Substitutions in a nanobody designed against a Streptomyces DUF6221 family protein

The target is a DUF6221 family protein from Streptomyces, with this sequence: MNQPTNTQGENILAYLDRVISEREKSAQEACDGGEGRWHSGWREDYFACPDDDPEDGESIGAGVSDERDSTVVYDEGRPSKAQSIHIALNDPDSVLRRCAADRKMIGLMVTETSETGGQPLASRLLRHLAEGYGWTEDGR

The starting nanobody, numbered sequentially along its chain, is: QVQLQESGGGLVQAGGSLRLSCAASGSILRHAVVGWYRQAPGKQREFVAISFGPATDYAGSVKGRFTISRDNAKNTVYLQMNSLEPEDTAVYYCNVYTNDNDYWGQGTQVTVSA

Predicted starting complex, target first:
């Protein structure tokens, strides 16, 4: 799946609504009936196949599980410990909370600009927030 | 070009309810940030509520009593106001921001009597 990008001339607000909606939909579907709260499986009960070397902590295998202890991802030697931690920190619940907070910030930023006749700070904040969602000034 | 028309204001007793409507003359609510503001005599206009997609936010003084909503098919924004108090007396303004355009209605008076 390609990173979202804007097209030349696309309105920044329409872009943000579109790309945030894509993330919300993906996160909602990834909850898979649960709450979308994941954790790294760096525990004894996520043991790897018998061929893993116990002296090599990285070879035991790390996984990601949800709040119901159902496996989200696991394979021998994958994800790495660092990858499993990163995946769990960016679980569907975290994504949905960030998207909701970002939508509130966007609303307040454009609202404040309207009241004050185009405050330069609010416009800069909106563009920097949008850059985090892949916005570029040239639509690249 | 596009105009906003508020309605639903009036005089109401404390503890009562009102529903404000804001009709847009064109299809502008998709991807829009919509909001409500109010201005009491002698005071600055203050934020009441906003909505952007599924997200909503409210001023602390109205949270739990007021609800912003929209019907994109009808090009209409709503503000449901419950448990009204005299301090809610103000002219209420609808605001829609889309495509770098900023639309404001003329306002509708809400008066809450003790």
């Amino acid at each position: 799946m390609n990173q979202p990008t804007n097209t030349q001339g696309e309105n920044i607000l329409a872009y943000l609504d579109r790309v945030i909606s894509e993330r919300e939909k993906s996160a909602q579907e990834a909850c898979d009936g649960g709450e979308g709260r994941w954790h790294s499986g760096w525990r004894e009960d996520y043991f790897a196949c018998p061929d893993d070397d116990p002296e090599d902590g990285e070879s035991i295998g790390a996984g990601v599980s949800d709040e119901r202890d159902s496996t989200v991802v696991y394979d021998e030697g994958r994800p790495s410990k660092a990858q499993s931690i990163h995946i769990a920190l960016n679980d569907p619940d975290s994504v949905l909370r960030r998207c909701a907070a970002d939508r509130k910030m966007i609303g307040l930023m454009v609202t404040e600009t309207s009241e004050t006749g185009g405050q330069p700070l609010a416009s800069r904040l909106l563009r920097h927030l949008a850059e985090g969602y892949g916005w570029t000034e040239d639509g690249r | 070009q596009v105009q906003l028309q508020e309605s639903g204001g009036g005089l109401v007793q404390a503890g009562g309810s009102l529903r404000l409507s804001c009709a847009a003359s064109g299809s502008i609510l998709r991807h829009a940030v919509v909001g409500w503001y109010r201005q009491a005599p002698g005071k600055q206009r203050e934020f009441v509520a906003i909505s952007f997609g599924p997200a909503t936010d409210y001023a602390g003084s109205v949270k739990g009593r007021f609800t912003i909503s929209r019907d994109n098919a009808k090009n209409t924004v709503y503000l449901q106001m419950n448990s009204l108090e005299p301090e809610d007396t103000a002219v209420y303004y609808c605001n829609v921001y889309t495509n770098d355009n900023d639309y404001w209605g003329q306002g509708t008076q809400v008066t809450v009597s003790a």

All structures and outcomes here are computed predictions, untested by experiment.

For this binder, T56Y+D100T is predicted to hinder binding. In the starting design, Thr56 in CDR2 only grazes the target's Lys104, while Asp100 in CDR3 forms a hydrogen bond to the target's Asn11. The mutant cannot be placed reliably on the target, so its contacts are unknown, and either the bulky tyrosine or the loss of the aspartate could be responsible. The starting design remains the template, the best design so far, from which each mutant is made and against which it is judged.

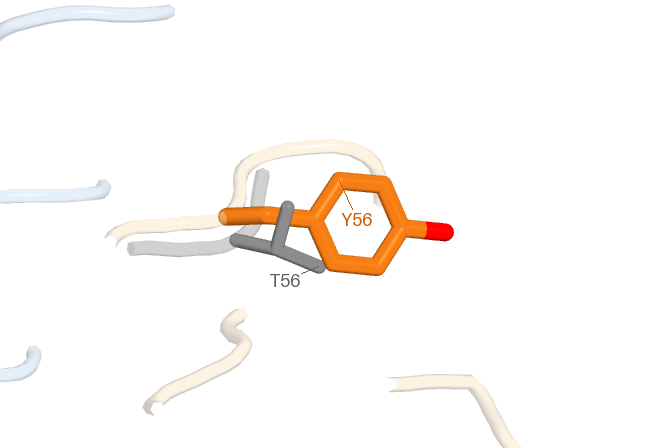
The T56Y site, with no target residue near enough to draw; close-ups show the old side chain in gray, the new one in orange and target residues in blue. In every panel, a dashed line is a polar contact in that particular model; a bond that most other predictions lack is treated as absent in the text.

Modeling suggests that, upon the N99K substitution, the binder loses affinity for the target. Asn99 in CDR3 makes only slight contact with the target's Asn11, and the lysine mutant has no dependable modeled position. A long, positively charged side chain may be poorly suited to this spot, although there are no contacts to confirm it. The template keeps Asn99.

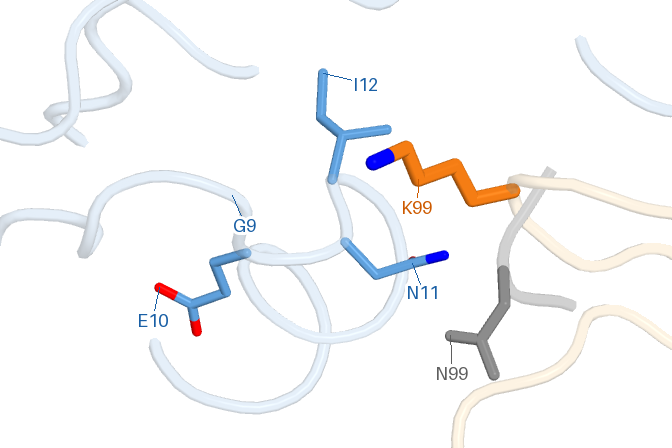
N99K beside target residues Gly9, Glu10, Asn11 and Ile12.

Once D102R is adopted, the binder is expected to bind the target more tightly. Asp102 in CDR3 forms a hydrogen bond to the target's Ser114. Arg102 instead lies against the target's Glu112, forms a salt bridge with it and donates a hydrogen bond to the backbone of Val110. The likely advantage is that arginine has both the reach and the positive charge to engage this acidic loop. In the binder's framework, Tyr37 loses its hydrogen bond to the target's Thr111, and Phe47 comes to rest against that threonine. This mutant becomes the template.

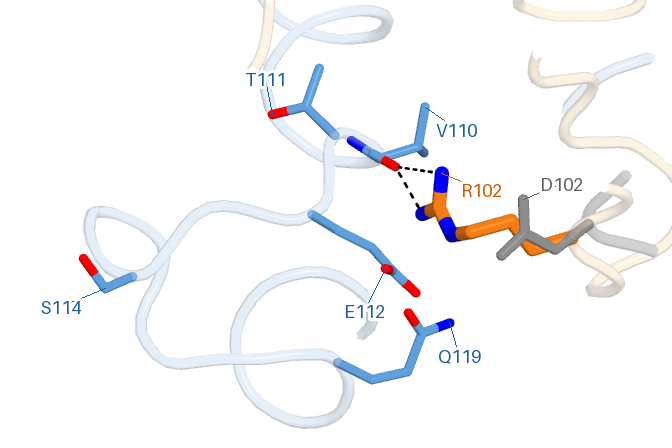
D102R with target residues Val110, Thr111, Glu112 and Ser114.

Introducing F52V into the binder greatly decreases its predicted affinity for the target. Phe52 in CDR2 fits among the target's helical residues Leu13, Asp17, Arg103 and Ile106, and with valine in its place the model finds no convincing complex. Valine is also hydrophobic, but it is probably too short to span the surface that the ring covers. Because the substitution is made alone, it marks Phe52 as an important anchor, and the template retains it.

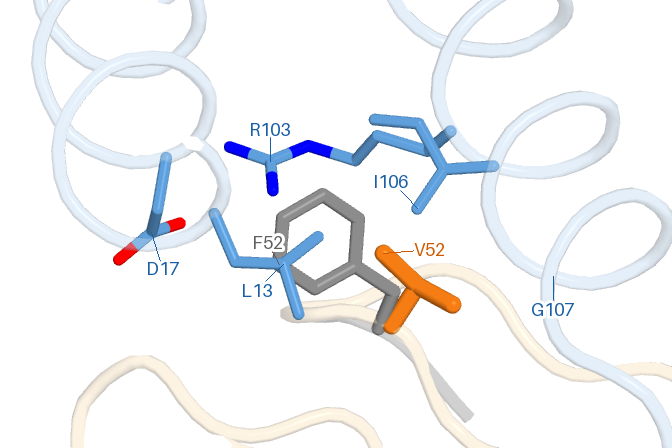
F52V among target residues Leu13, Asp17, Arg103 and Ile106.

For this binder, I50V+T98R is predicted to help binding. Ile50 in CDR2 contacts the target's Gly107 and Leu108. The shorter Val50 keeps only Gly107, while the binder's Asp57 now meets Leu108. In CDR3, Thr98 brushes the target's Leu13, whereas Arg98 has no lasting contact. A smaller residue at position 50 may let CDR2 settle differently against the helix, but the contacts do not clearly explain the gain or assign it to either substitution. Both enter the template.

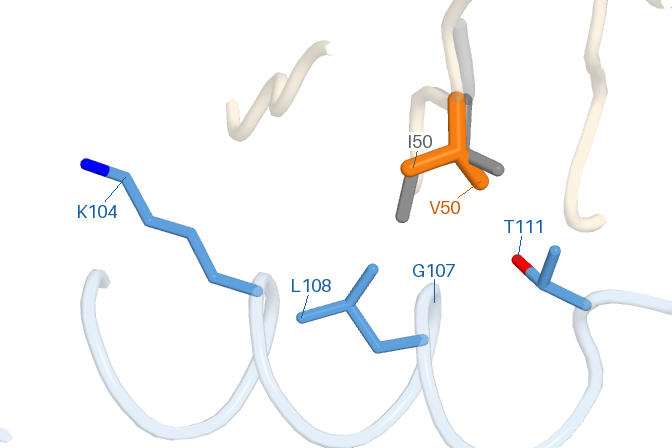
I50V with target residues Lys104, Gly107, Leu108 and Thr111.

Modeling suggests that, upon V50I+R102D, the binder loses affinity for the target. Both substitutions restore starting residues. Ile50 regains the target's Leu108, but Asp102 trades the arginine's bonds to Glu112 and Val110 for a hydrogen bond to Ser114. The binder's Tyr37, Phe47 and Asp57 also lose contact with the target's Glu112, Thr111 and Leu108, respectively. Losing the salt bridge is a plausible cause, though this pair does not separate the two effects. Val50 and Arg102 stay.

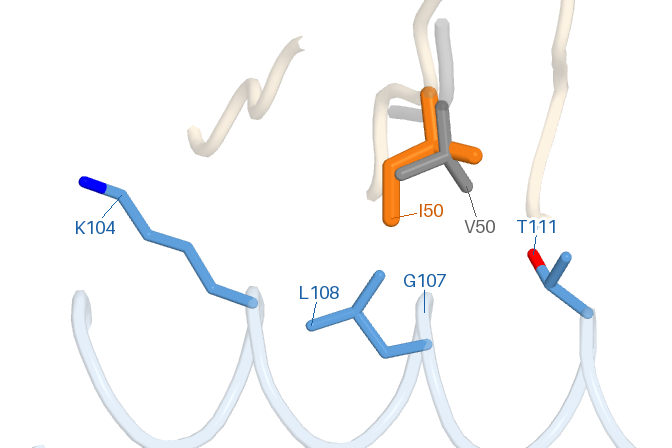
V50I with target residues Lys104, Gly107, Leu108 and Thr111.

Once D57Y+Y97R is adopted, the binder is expected to bind the target far more loosely. Tyr57 in CDR2 contacts the target's Leu108, just as Asp57 does. In CDR3, however, Tyr97 rests on the target's Leu13 and Val110, while Arg97 only skims these residues and Glu112. The binder's Trp104 gains contact with Glu112, but its Val33 leaves Gly107 and its Arg102 loses the hydrogen bond to the Val110 backbone. A flexible, charged side chain is probably a poor replacement for a ring on this nonpolar patch, although Tyr57 may share the blame. Neither substitution is kept.

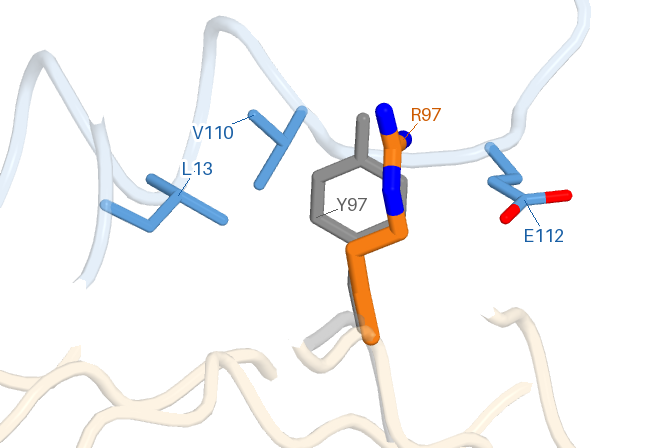
Y97R with target residues Leu13, Val110 and Glu112.

Introducing R102D into the binder decreases its predicted affinity for the target. The arginine's salt bridge to the target's Glu112 and its hydrogen bond to Val110 disappear, and Asp102 finds no consistent partner. The binder's Tyr37 also loses its contact with Glu112, including a hydrogen bond to that residue's backbone. Made alone, this reversal confirms the predicted value of Arg102 and suggests that it helps hold the target loop against the framework. The template is unchanged.

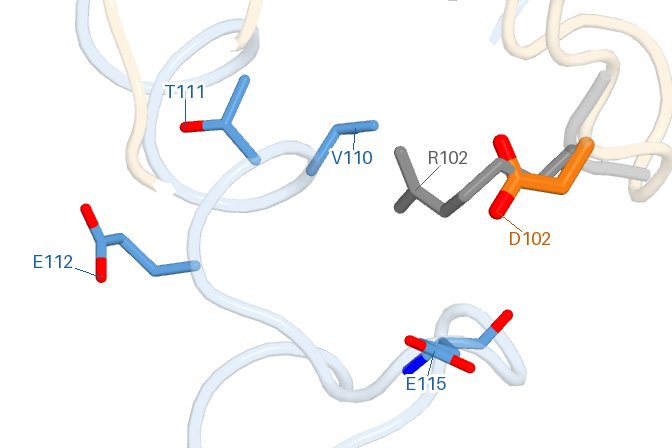
R102D with target residues Val110, Thr111, Glu112 and Glu115.

For this binder, R30E+R98T+N99Y is predicted to help binding. Position 30 in CDR1 has no persistent target contact as either arginine or glutamate. Arg98 has none either, but the restored Thr98 forms a hydrogen bond to the target's Asn11 through its backbone. Where Asn99 only grazes Asn11, Tyr99 spreads across the target's Asn11, Ile12, Leu13 and Leu126, and the binder's Trp104 gains contact with Glu112. Covering these largely hydrophobic residues with a ring is the most evident explanation, and would also fit the poor result with lysine, but the tyrosine's contribution is not isolated. All three substitutions pass into the template.

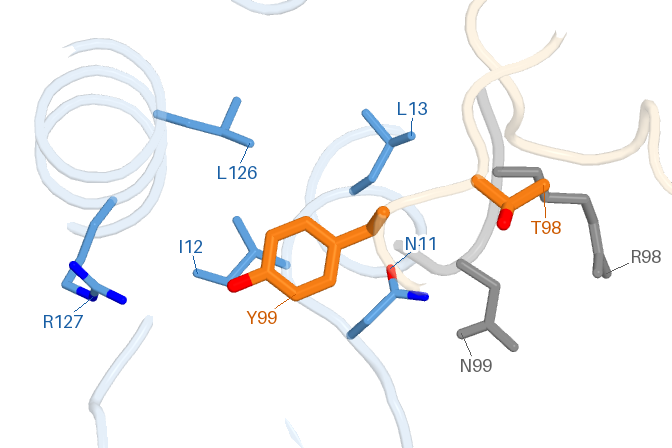
N99Y and R98T with target residues Asn11, Ile12, Leu13, Leu126 and Arg127.

Modeling suggests that, upon F52L+D57E+D100N, the binder loses affinity for the target. Leu52 keeps the target's Arg103 and Ile106 but, unlike phenylalanine, does not reach Leu13 or Asp17. Glu57 adds the target's Lys104 to the existing Leu108 contact, while Asn100 replaces the aspartate's hydrogen bond to Asn11 with a faint contact. The reduced coverage at position 52 agrees with the valine result, although the lost hydrogen bond may also matter. The template stays as it is.

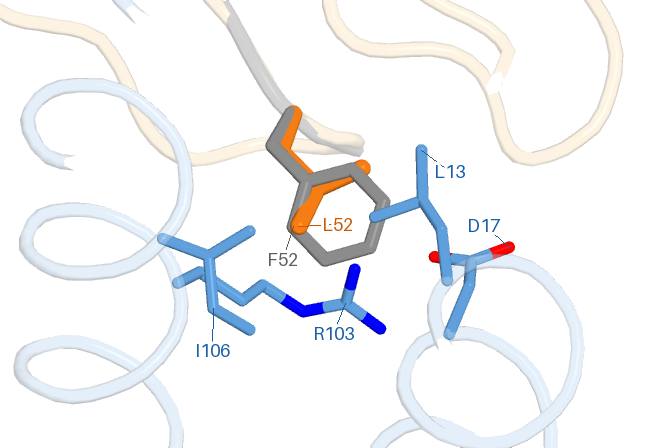
F52L among target residues Leu13, Asp17, Arg103 and Ile106.

Once R102H is adopted, the binder is expected to bind the target more loosely. His102 leans against the target's Ser114 and makes neither the salt bridge to Glu112 nor the hydrogen bond to Val110. The binder's Asp57 also loses contact with Leu108. Histidine is shorter than arginine and mostly uncharged at neutral pH, so, like aspartate, it appears to lack the reach and positive charge that suit this loop. Arg102 is retained.

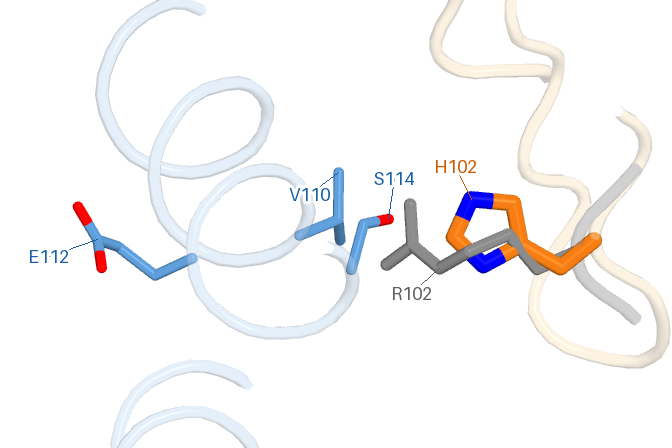
R102H with target residues Val110, Glu112 and Ser114.

Introducing H31F+V33I+Y99G into the binder decreases its predicted affinity for the target. In CDR1, His31 contacts the target's Ala14 and Asp17 and forms a hydrogen bond to the latter. Phe31 extends to Asn11 and Leu13 as well but cannot make that bond. Ile33 adds the target's Ile106 to the Leu13, Gly107 and Val110 contacts of Val33, while the binder's Phe52 loses Leu13. Gly99, having no side chain, gives up Ile12 and Leu126 and scarcely meets Asn11 and Leu13. The wider CDR1 contacts apparently do not make up for what is lost, and none of the three substitutions is kept.

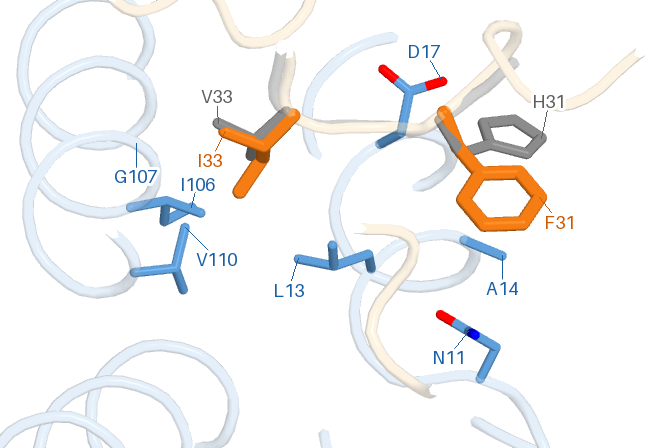
V33I and H31F with target residues Asn11, Leu13, Ala14, Asp17, Ile106, Gly107 and Val110.

For this binder, A55E+Y97F is predicted to be roughly binding-neutral. Ala55 in CDR2 lies against the target's Arg103 and Lys104, and Glu55 also reaches the target's Ala100. Despite its positively charged neighbors, the glutamate forms no salt bridge in the model, so nearby opposite charge is no guarantee of a gain. Phe97 preserves the tyrosine's contacts with the target's Leu13 and Val110, and the binder's Trp104 loses Glu112. With no clear advantage, the mutant does not replace the template.

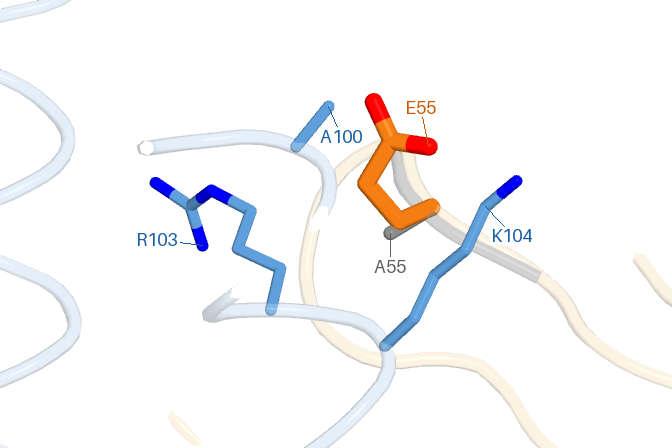
A55E with target residues Ala100, Arg103 and Lys104.

Modeling suggests that, upon F52Y+A55R+Y97N, the binder loses much of its affinity for the target. The mutant has no trustworthy placement, so only the chemistry can be weighed. Tyr52 brings a hydroxyl into the site that phenylalanine occupies, Arg55 puts positive charge beside the target's Arg103 and Lys104, and Asn97 removes the ring that covers the target's Leu13 and Val110. Any of these could be costly, and the template takes none of them.

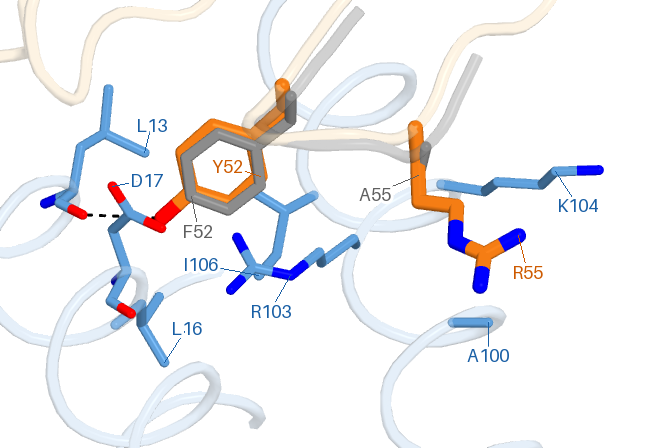
F52Y and A55R with target residues Leu13, Asp17, Ala100, Arg103, Lys104 and Ile106.

Once F52W+Y99F+D100A is adopted, the binder is expected to bind the target much more loosely. Trp52 keeps the phenylalanine's partners and adds the target's Leu16 and Ile20. Phe99 holds on to the target's Ile12, Leu13 and Leu126 and gains Ser123, but loses Asn11. Ala100 loses the aspartate's hydrogen bond to that same residue. Weaker attachment at Asn11 or strain from the larger indole ring may be responsible, but the contacts do not readily explain so large a decline. Touching more of the target need not mean fitting it better, and the template is retained.

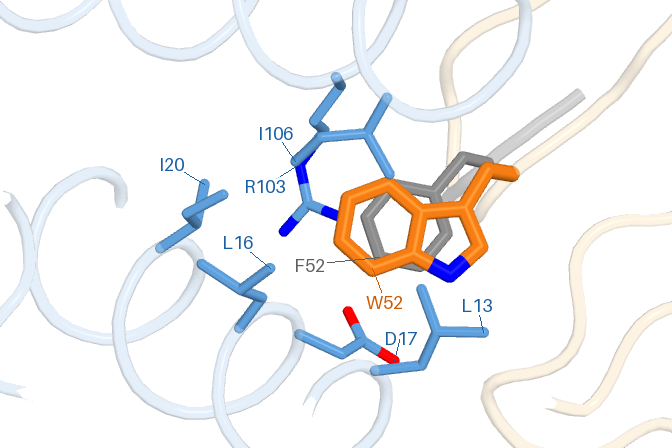
F52W among target residues Leu13, Leu16, Asp17, Ile20, Arg103 and Ile106.

Introducing V33F+Y99A into the binder sharply decreases its predicted affinity for the target, and no reliable complex emerges. In the template, Val33 sits against the target's Leu13, Gly107 and Val110. Glycine lets a partner approach a helix closely, which may leave too little room for phenylalanine. Ala99, meanwhile, is too small to cover the target's Ile12 and Leu126 as tyrosine does. Crowding and lost coverage cannot be told apart here, and both substitutions are discarded.

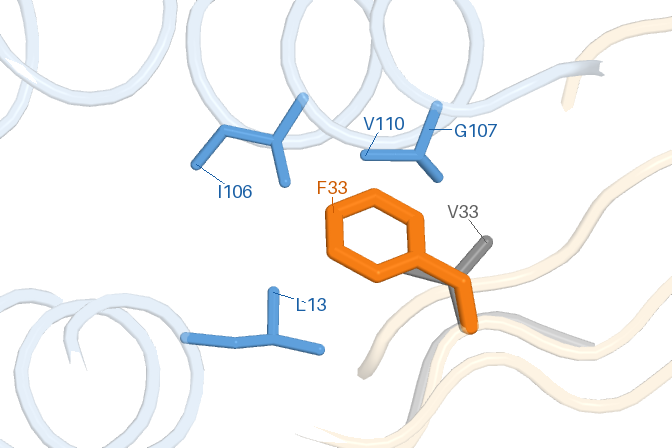
V33F, with the mutant laid onto the template's pose, beside target residues Leu13, Ile106, Gly107 and Val110.

For this binder, D57N is predicted to leave binding about the same. Asn57 contacts the target's Leu108 as Asp57 does. The two side chains are similar in size and shape, so the negative charge appears to contribute little, even with the target's Lys104 nearby. The template keeps Asp57.

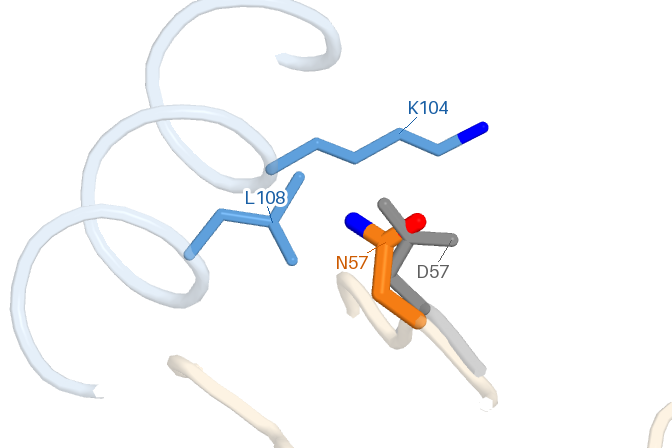
D57N with target residues Lys104 and Leu108.

Modeling suggests that, upon Y97F, the binder retains its affinity for the target. Phe97 rests on the target's Leu13 and Val110 just as Tyr97 does, which implies that the ring does the work and the hydroxyl is dispensable. The result also suggests that A55E has little effect of its own in the earlier pairing with Y97F. Tyr97 remains in the template.

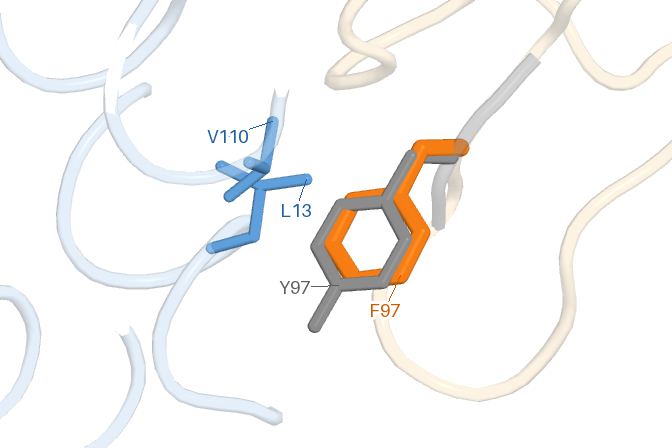
Y97F with target residues Leu13 and Val110.

The best design overall carries R30E+I50V+N99Y+D102R. It is predicted to bind far better than the starting nanobody, and its interface is modeled with confidence. Its sequence is: QVQLQESGGGLVQAGGSLRLSCAASGSILEHAVVGWYRQAPGKQREFVAVSFGPATDYAGSVKGRFTISRDNAKNTVYLQMNSLEPEDTAVYYCNVYTYDNRYWGQGTQVTVSA

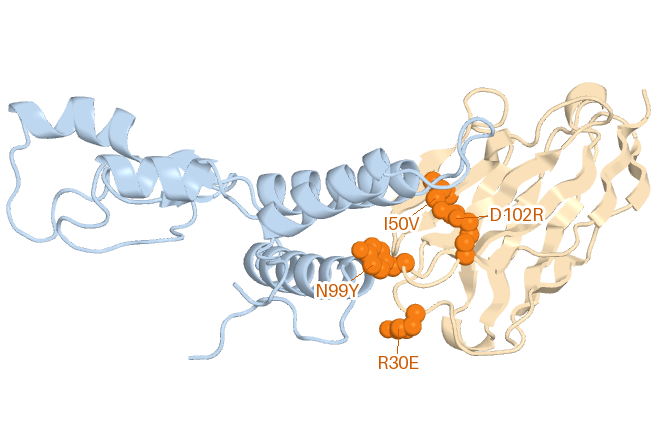
The final complex, with the target in pale blue, the binder in pale orange and side chains that differ from the start as orange spheres.

On the target's helices, the predictions favor well-fitted hydrophobic side chains. The binder's Phe52 spans the target's Leu13, Asp17, Arg103 and Ile106, and every mutant that replaces it fares worse, though only valine is tested alone. Position 97 accepts tyrosine or phenylalanine over the target's Leu13 and Val110, and the best design places Tyr99 across Asn11, Ile12, Leu13 and Leu126. Compact valines at binder positions 33 and 50 suit the close approach to the target's Gly107.

Around this core, the predictions favor specific polar partners. The best supported is the binder's Arg102, which pairs with the target's Glu112 and the Val110 backbone. The framework joins it along the same loop, with Tyr37, Arg45 and Trp104 at the target's Glu112, Phe47 at Thr111 and Gln44 at Ser114. The best design also keeps hydrogen bonds from His31 to the target's Asp17, and from Asp100 and the Thr98 backbone to Asn11, although their individual worth is untested. Binder position 55 tolerates glutamate and position 57 asparagine, without predicted gain.

The predictions argue most directly against valine at binder position 52, lysine at 99, and aspartate or histidine at 102. On the weaker evidence of combined substitutions, they also disfavor removing the ring at 97 or 99, enlarging residue 33 and giving up Asp100.